Engineer: The target is an epoxide hydrolase from Chondromyces, or possibly one domain of it. The site is a face of beta strands and their adjoining loops, and a minibinder lies against it with two helices.

The target sequence is MSVVFEFIEALEHVEETGDVEPMARLFTPEAELSNLTMPHVERGVDGVRRFWAAYRGTFKAIRSEFRCVVEGERASALEWTSRARASDGAEVMCKGVSMLEHAGGKIRRFQTYIEPQVTRAPSSAA

The starting binder is SDDVAEVYRDFFKMYLKHQLSELGELVDLEDYEIDIDFDFDEDDKSFDVSVSPKNEDASEEDLEILEKGADTLRKSFKKIKKRYKEMLKNQ

Backbone model:
Amino acid sequence: MSVVFEFIEALEHVEETGDVEPMARLFTPEAELSNLTMPHVERGVDGVRRFWAAYRGTFKAIRSEFRCVVEGERASALEWTSRARASDGAEVMCKGVSMLEHAGGKIRRFQTYIEPQVTRAPSSAA
Amino acid sequence: SDDVAEVYRDFFKMYLKHQLSELGELVDLEDYEIDIDFDFDEDDKSFDVSVSPKNEDASEEDLEILEKGADTLRKSFKKIKKRYKEMLKNQ
């Protein structure tokens, strides 16, 4: 079973249920998670849980789709679009790319680049 | 090995696509020559990006936006190349 396939399934589980434990089990104990454009890095078992809990907690609802997937032996890249409902009820769409560095079926480093929404949120006008 | 390099190149190309899309929402990119060149394998080669207007009517404000975008791309490339090199050292 590929690391990318397991990651996508675990992400769907986080998105549907809020349960981060299947996702956390995909990471090594020394894992690092971050957005490349920000200085903060989450680290370790507790860091993995915080990262994904914070991800899910940002939204009342969220669903991601992947459009371009490249999987290598030690690194993989994902291109994604997410449709979400924010805590204030606004509809938002986020796009981005993520890098997974992995070995032995586990993720050692997760880096993501989230394209900020440049247009005014038309759904907030409703 | 070679598959790691391919993944990192593809990752950076996707990142570039998104960054150029962001810039295109702010500036009409059709009015500019934007040349981008990069290589993860060459130790001395950096990321090359240059922006020049196609005509003399270019806005100074738009040029500043594009130069800031170019700087962001240069910084991102440096970080990504460093991680690529670290991956190569680990086998």

How are substitutions assessed?

Analyst: Every structure here is computed, as is every verdict on whether binding rises, falls or holds; nothing is measured. Each round alters the binder and is compared with the incumbent, the best design so far.

Engineer: The first round takes Val7 to Asn and Glu25 to Ile in helix 1, and Met87 to Trp in helix 2. Val7 rests on target Ala75, Ser76 and Met99, Met87 meets target Glu101, and Glu25 has no lasting contact.

Analyst: Predicted binding is far weaker, and the variant cannot be placed reliably. Polar asparagine may suit that largely nonpolar patch poorly, but any of the substitutions could be responsible.

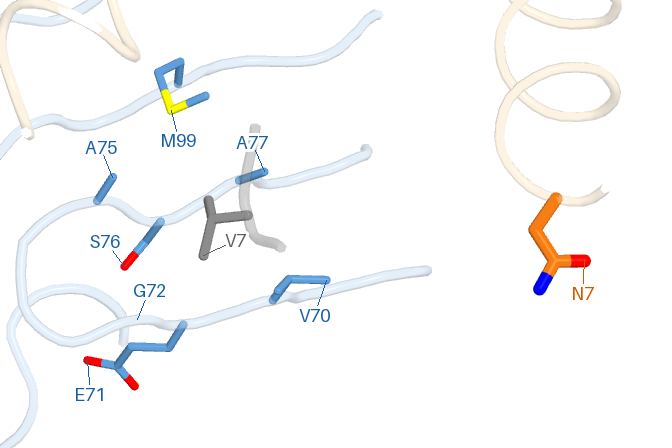
Val7 to Asn, overlaid on the earlier pose near target Ala75, Ser76 and Met99, with the old side chain gray, the new one orange and target residues blue. These views use one predicted model apiece and draw its polar contacts as dashes; only those that persist from model to model count as bonds in the text.

Engineer: What about Glu22 to Ile? This helix 1 glutamate lies against target Glu115, a like charge.

Analyst: The predicted effect is positive, making this the incumbent. The pose shifts, and Ile22 contacts target Glu115 and Pro116. Replacing charge repulsion with nonpolar contact probably explains the gain.

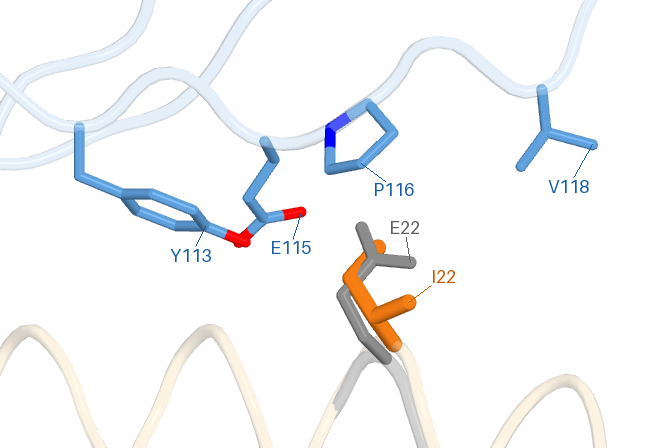
Glu22 to Ile, with target Glu115, Pro116 and Val118.

Engineer: Next come Phe11 to Ala and Lys45 to Gln. Phe11, in helix 1, covers target Ala77, Val97, Ser98 and Met99. Lys45 sits in a loop with no consistent partner.

Analyst: Predicted affinity is much lower. Ala11 reaches only target Met99, and binder Lys17 loses its salt bridge to target Glu79. Gln45 gains no partner, so the missing ring is the likelier cause, though this pairing cannot establish that.

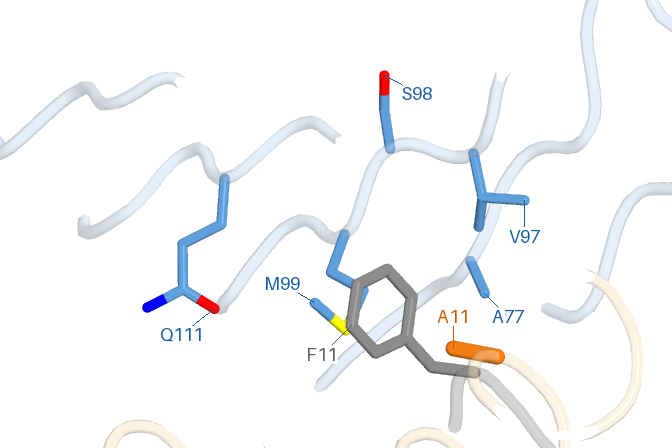
Phe11 to Ala, with target Ala77, Val97, Ser98 and Met99.

Engineer: And Asp2 to Arg, Tyr15 to Val and His18 to Asp, all in helix 1? On the target, Asp2 hydrogen-bonds to the Glu73 backbone, Tyr15 leans on Tyr113, and His18 hydrogen-bonds to Glu79 and Glu115.

Analyst: The combination underperforms in silico. Arg2 touches target Val70, and Val15 still meets target Tyr113. Asp18 forms a salt bridge with target Arg67 but sits near both glutamates, where repulsion may contribute to the loss.

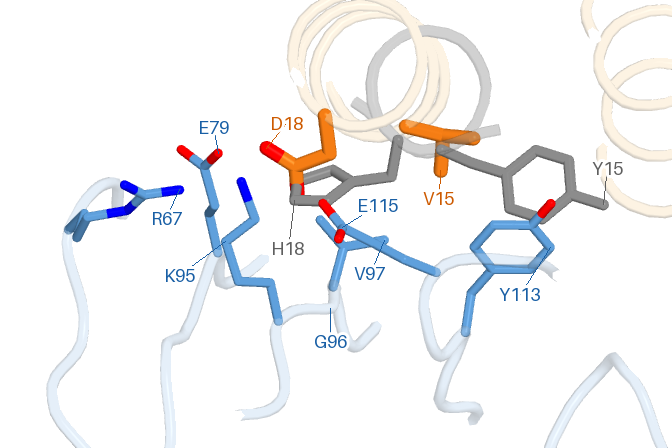
His18 to Asp and Tyr15 to Val, with target Arg67, Glu79, Tyr113 and Glu115.

Engineer: At the end of helix 2, Asn90 just grazes target Arg108. What does Asn90 to Glu do?

Analyst: It is predicted to destabilize the complex. Glu90 forms salt bridges with target Arg108 and Arg109, while binder Ile22 leaves target Pro116. Charge pairs at an edge may repay little, since water competes for them.

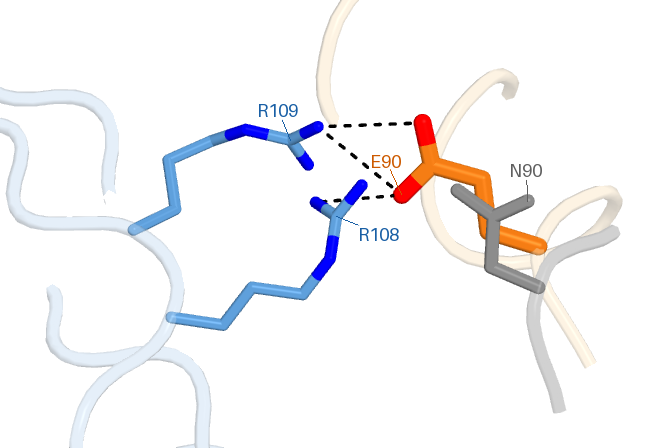
Asn90 to Glu, with target Arg108 and Arg109.

Engineer: Now Asp2 to Gly, Val4 to Phe and Arg83 to Lys. Asp2 bonds to the target Glu73 backbone, and Val4 touches target Arg74. Arg83, in helix 2, hydrogen-bonds to target Ser34 and the Arg109 backbone, and lies along target Gln111.

Analyst: The predicted effect is strongly negative. No trustworthy pose emerges, so there are no new contacts to explain the result or single out a substitution.

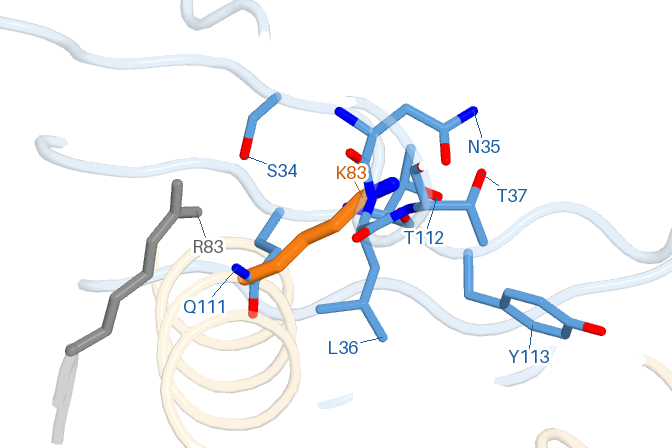
Arg83 to Lys, overlaid on the earlier pose near target Ser34 and Gln111.

Engineer: How do Met14 to Leu and Met87 to Phe fare? Met14 lies over target Ala77, Glu79 and Val97, and Met87 against target Arg74 and Glu101.

Analyst: Predicted binding is stronger, and both enter the incumbent. Leu14 keeps target Glu79 and Val97, and Phe87 keeps both of methionine's partners. The contacts do not explain the gain; less flexible side chains may help, at either position or both.

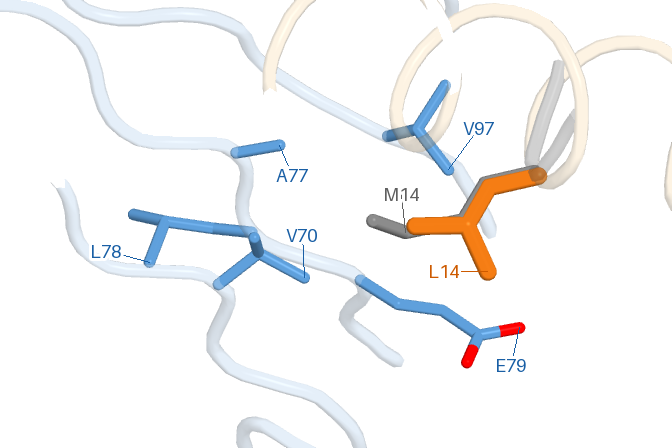
Met14 to Leu, with target Ala77, Glu79 and Val97.

Engineer: Consider Asp3 to Glu, His18 to Val and Arg83 to Asp. Asp3 bonds to the target Glu73 backbone, and His18 to target Glu79 and Glu115. Arg83 bonds to target Ser34 and Gln111, close to the like charge of target Arg109.

Analyst: Predicted affinity is lower. Glu3 keeps its backbone bond, and Asp83 forms a salt bridge with target Arg109. Val18 contacts target Glu79, Lys95 and Val97 but gives up histidine's hydrogen bonds, one possible cost among several.

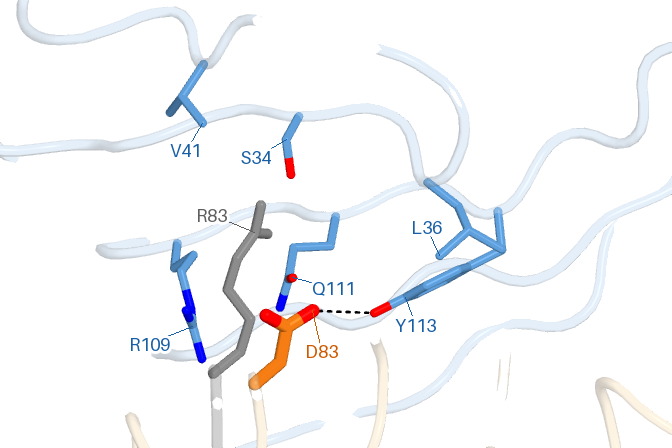
Arg83 to Asp, with target Ser34, Arg109, Gln111 and Tyr113.

Engineer: What about Phe11 to Ala alone? The ring currently touches target Leu36, Ala77, Val97, Ser98 and Met99.

Analyst: It underperforms badly in silico, with no dependable pose. This isolates the position: a methyl group presumably leaves too much of the hydrophobic patch uncovered.

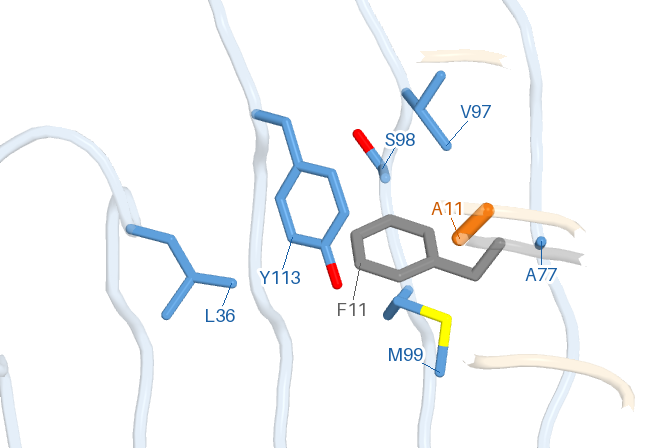
Phe11 to Ala, with target Leu36, Ala77, Val97 and Met99.

Engineer: And Phe11 to Tyr, on that same patch?

Analyst: Tyrosine is predicted to stabilize the complex and joins the incumbent. Its ring stays on target Ala77, Val97, Ser98 and Met99, and it hydrogen-bonds to target Gln111, while binder Tyr8 and Arg83 lose their bonds to that glutamine. The likely advantage is a polar anchor added to the aromatic packing.

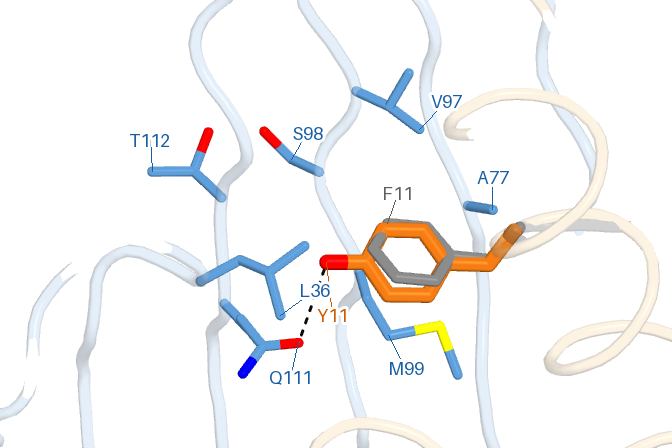
Phe11 to Tyr, with target Ala77, Val97, Met99 and Gln111.

Engineer: A turn along the helix, Leu14 rests on target Glu79 and Val97. What happens with Leu14 to His?

Analyst: Predicted binding is much weaker, although His14 keeps both contacts and adds a hydrogen bond to target Glu79. Burying a polar ring probably costs more than the bond returns, whereas leucine and methionine suit the neighboring valine.

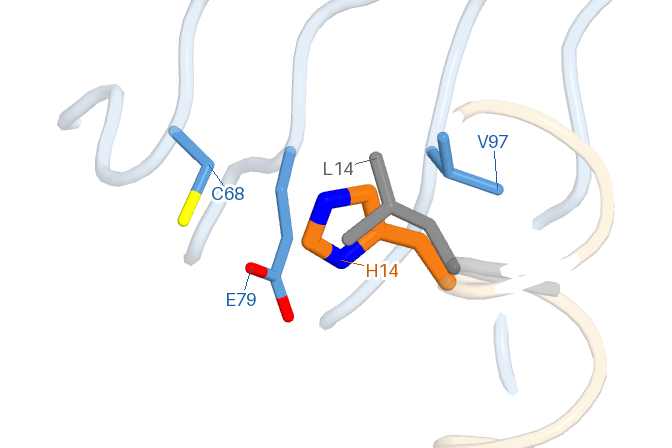
Leu14 to His, with target Cys68, Glu79 and Val97.

Engineer: Then Tyr11 to Val, replacing the ring that covers the strands and bonds to target Gln111?

Analyst: The predicted effect is sharply negative, and the binder's placement becomes uncertain. Valine is hydrophobic but, like alanine, apparently too small to fill the space.

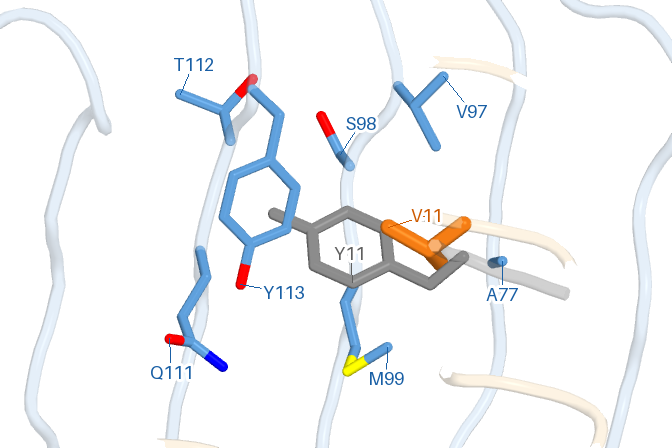
Tyr11 to Val, with target Ala77, Val97, Met99 and Gln111.

Engineer: In helix 2, take Ser76 to Ala, Ile80 to Leu and Arg83 to Met. Binder Ser76 brushes target Leu36, and Ile80 rests on it. Arg83 lies against target Arg109 and Gln111.

Analyst: The trio outperforms the incumbent in silico and replaces it. Ala76 and Leu80 both sit against target Leu36, and Met83 keeps arginine's packing without the charge repulsion. Binder Lys79 gains a bond to the target Asn35 backbone, and binder Tyr8 one to target Arg109. Snugger packing and reduced repulsion are both plausible, and the credit cannot be divided.

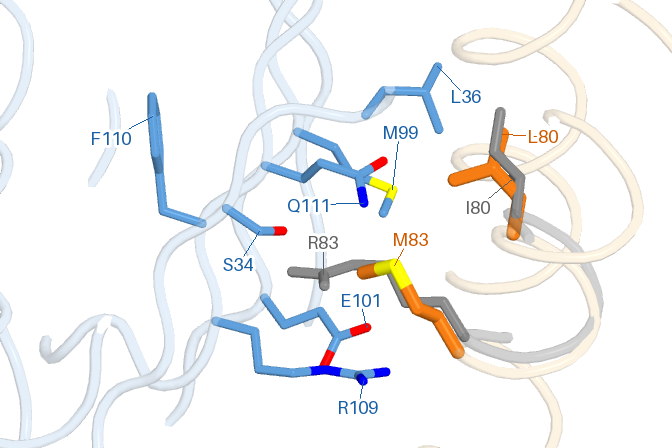
Arg83 to Met and Ile80 to Leu, with target Leu36, Arg109 and Gln111.

Engineer: What of Met83 to Asp alone? Met83 contacts target Arg109 and Gln111, with a backbone hydrogen bond to the arginine.

Analyst: Predicted affinity is far lower. Asp83 makes a salt bridge with target Arg109 and a hydrogen bond to target Gln111, but the packing disappears, as do the bonds that Tyr8 and Lys79 just gained. Side-chain contact along those target residues seems to matter more than an opposite charge.

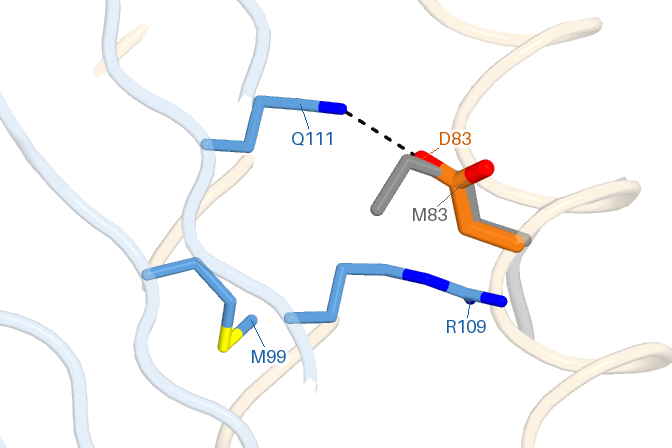
Met83 to Asp, with target Met99, Arg109 and Gln111.

Engineer: Gln19, in helix 1, hydrogen-bonds to target Tyr113. How does Gln19 to Phe compare?

Analyst: Predicted binding is essentially unchanged, so the incumbent keeps glutamine. Phe19 only skims the tyrosine, suggesting that the hydrogen bond contributes little.

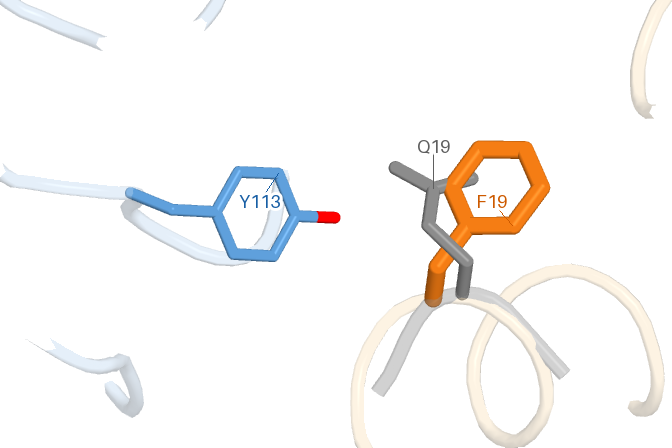
Gln19 to Phe, with target Tyr113.

Engineer: And Lys68 to Gln, at a helix 2 position with no persistent target contact?

Analyst: It is predicted to destabilize the complex severely. Gln68 has no steady partner either, yet binder Ala76 leaves target Leu36, and binder Lys79 loses its bonds to the target Asn35 and Leu36 backbone. The effect appears indirect, and the contacts do not reveal its cause.

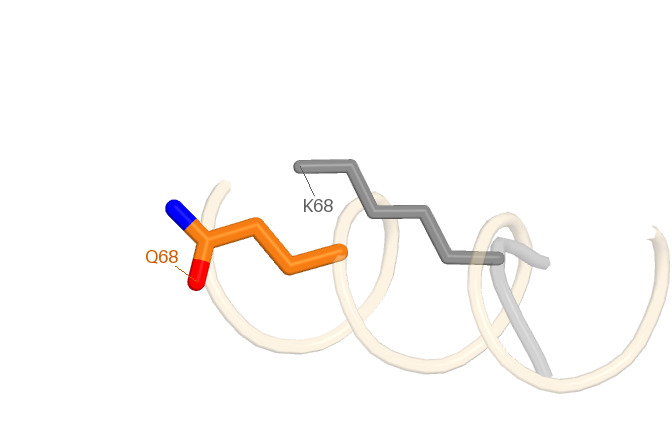
Lys68 to Gln, with the old binder overlaid on the new pose and no target residue near enough to draw.

Engineer: Binder Lys79, also in helix 2, touches target Leu36 and hydrogen-bonds to the backbone of target Asn35, Leu36 and Met38. What does Lys79 to Val give?

Analyst: Much weaker predicted binding. The pose moves, and Val79 meets target Tyr113 instead. Binder Ala76 and Leu80 leave target Leu36, and binder Tyr11 loses its bond to target Gln111. Lysine's long reach and amino group probably pin helix 2 to that loop, which valine cannot do.

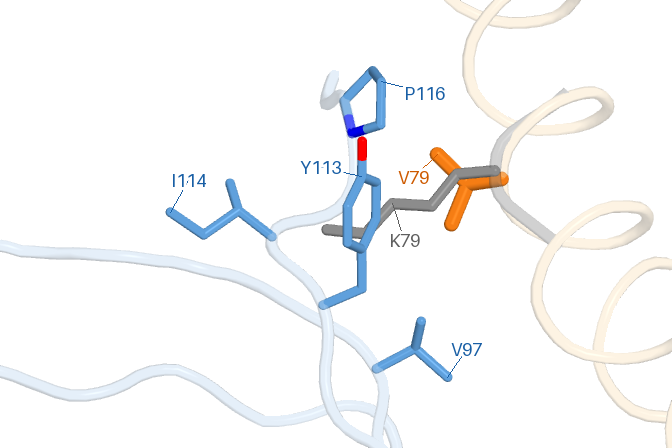
Lys79 to Val, with the old binder overlaid on the new pose near target Val97, Tyr113 and Pro116.

Engineer: Which design is best overall?

Analyst: The one carrying Phe11 to Tyr, Met14 to Leu, Glu22 to Ile, Ser76 to Ala, Ile80 to Leu, Arg83 to Met and Met87 to Phe. Its predicted affinity is far higher than that of the starting binder, and its interface is modelled with confidence.

Its sequence is SDDVAEVYRDYFKLYLKHQLSILGELVDLEDYEIDIDFDFDEDDKSFDVSVSPKNEDASEEDLEILEKGADTLRKAFKKLKKMYKEFLKNQ

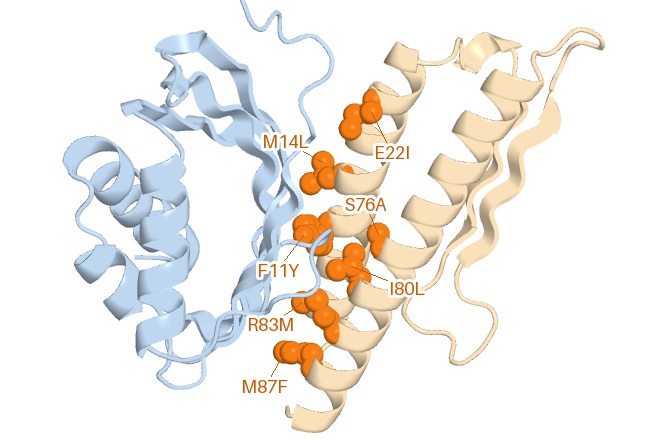
The whole final complex, with the target pale blue, the binder pale orange and side chains that differ from the start as orange spheres.

Engineer: What does this target want from a binder?

Analyst: In helix 1, the predictions favor an aromatic ring at position 11, over target Ala77, Val97 and Met99, preferably a tyrosine that also reaches target Gln111. They favor a nonpolar side chain at position 14 and isoleucine over glutamate at position 22, beside target Glu115 and Pro116. Val7 and His18 look worth keeping, though neither is tested alone.

In helix 2, they favor Lys79 bonded to the target's loop backbone, Ala76 and Leu80 against target Leu36, Met83 along target Arg109 and Gln111, and Phe87 against target Arg74 and Glu101. The support for Ala76, Leu80 and Phe87 comes only from combined substitutions.

The predictions argue against small residues at binder position 11, histidine at 14, valine at 79, and acids at 83 or 90, even when those acids form salt bridges. They also favor retaining Lys68, despite its distance from the target.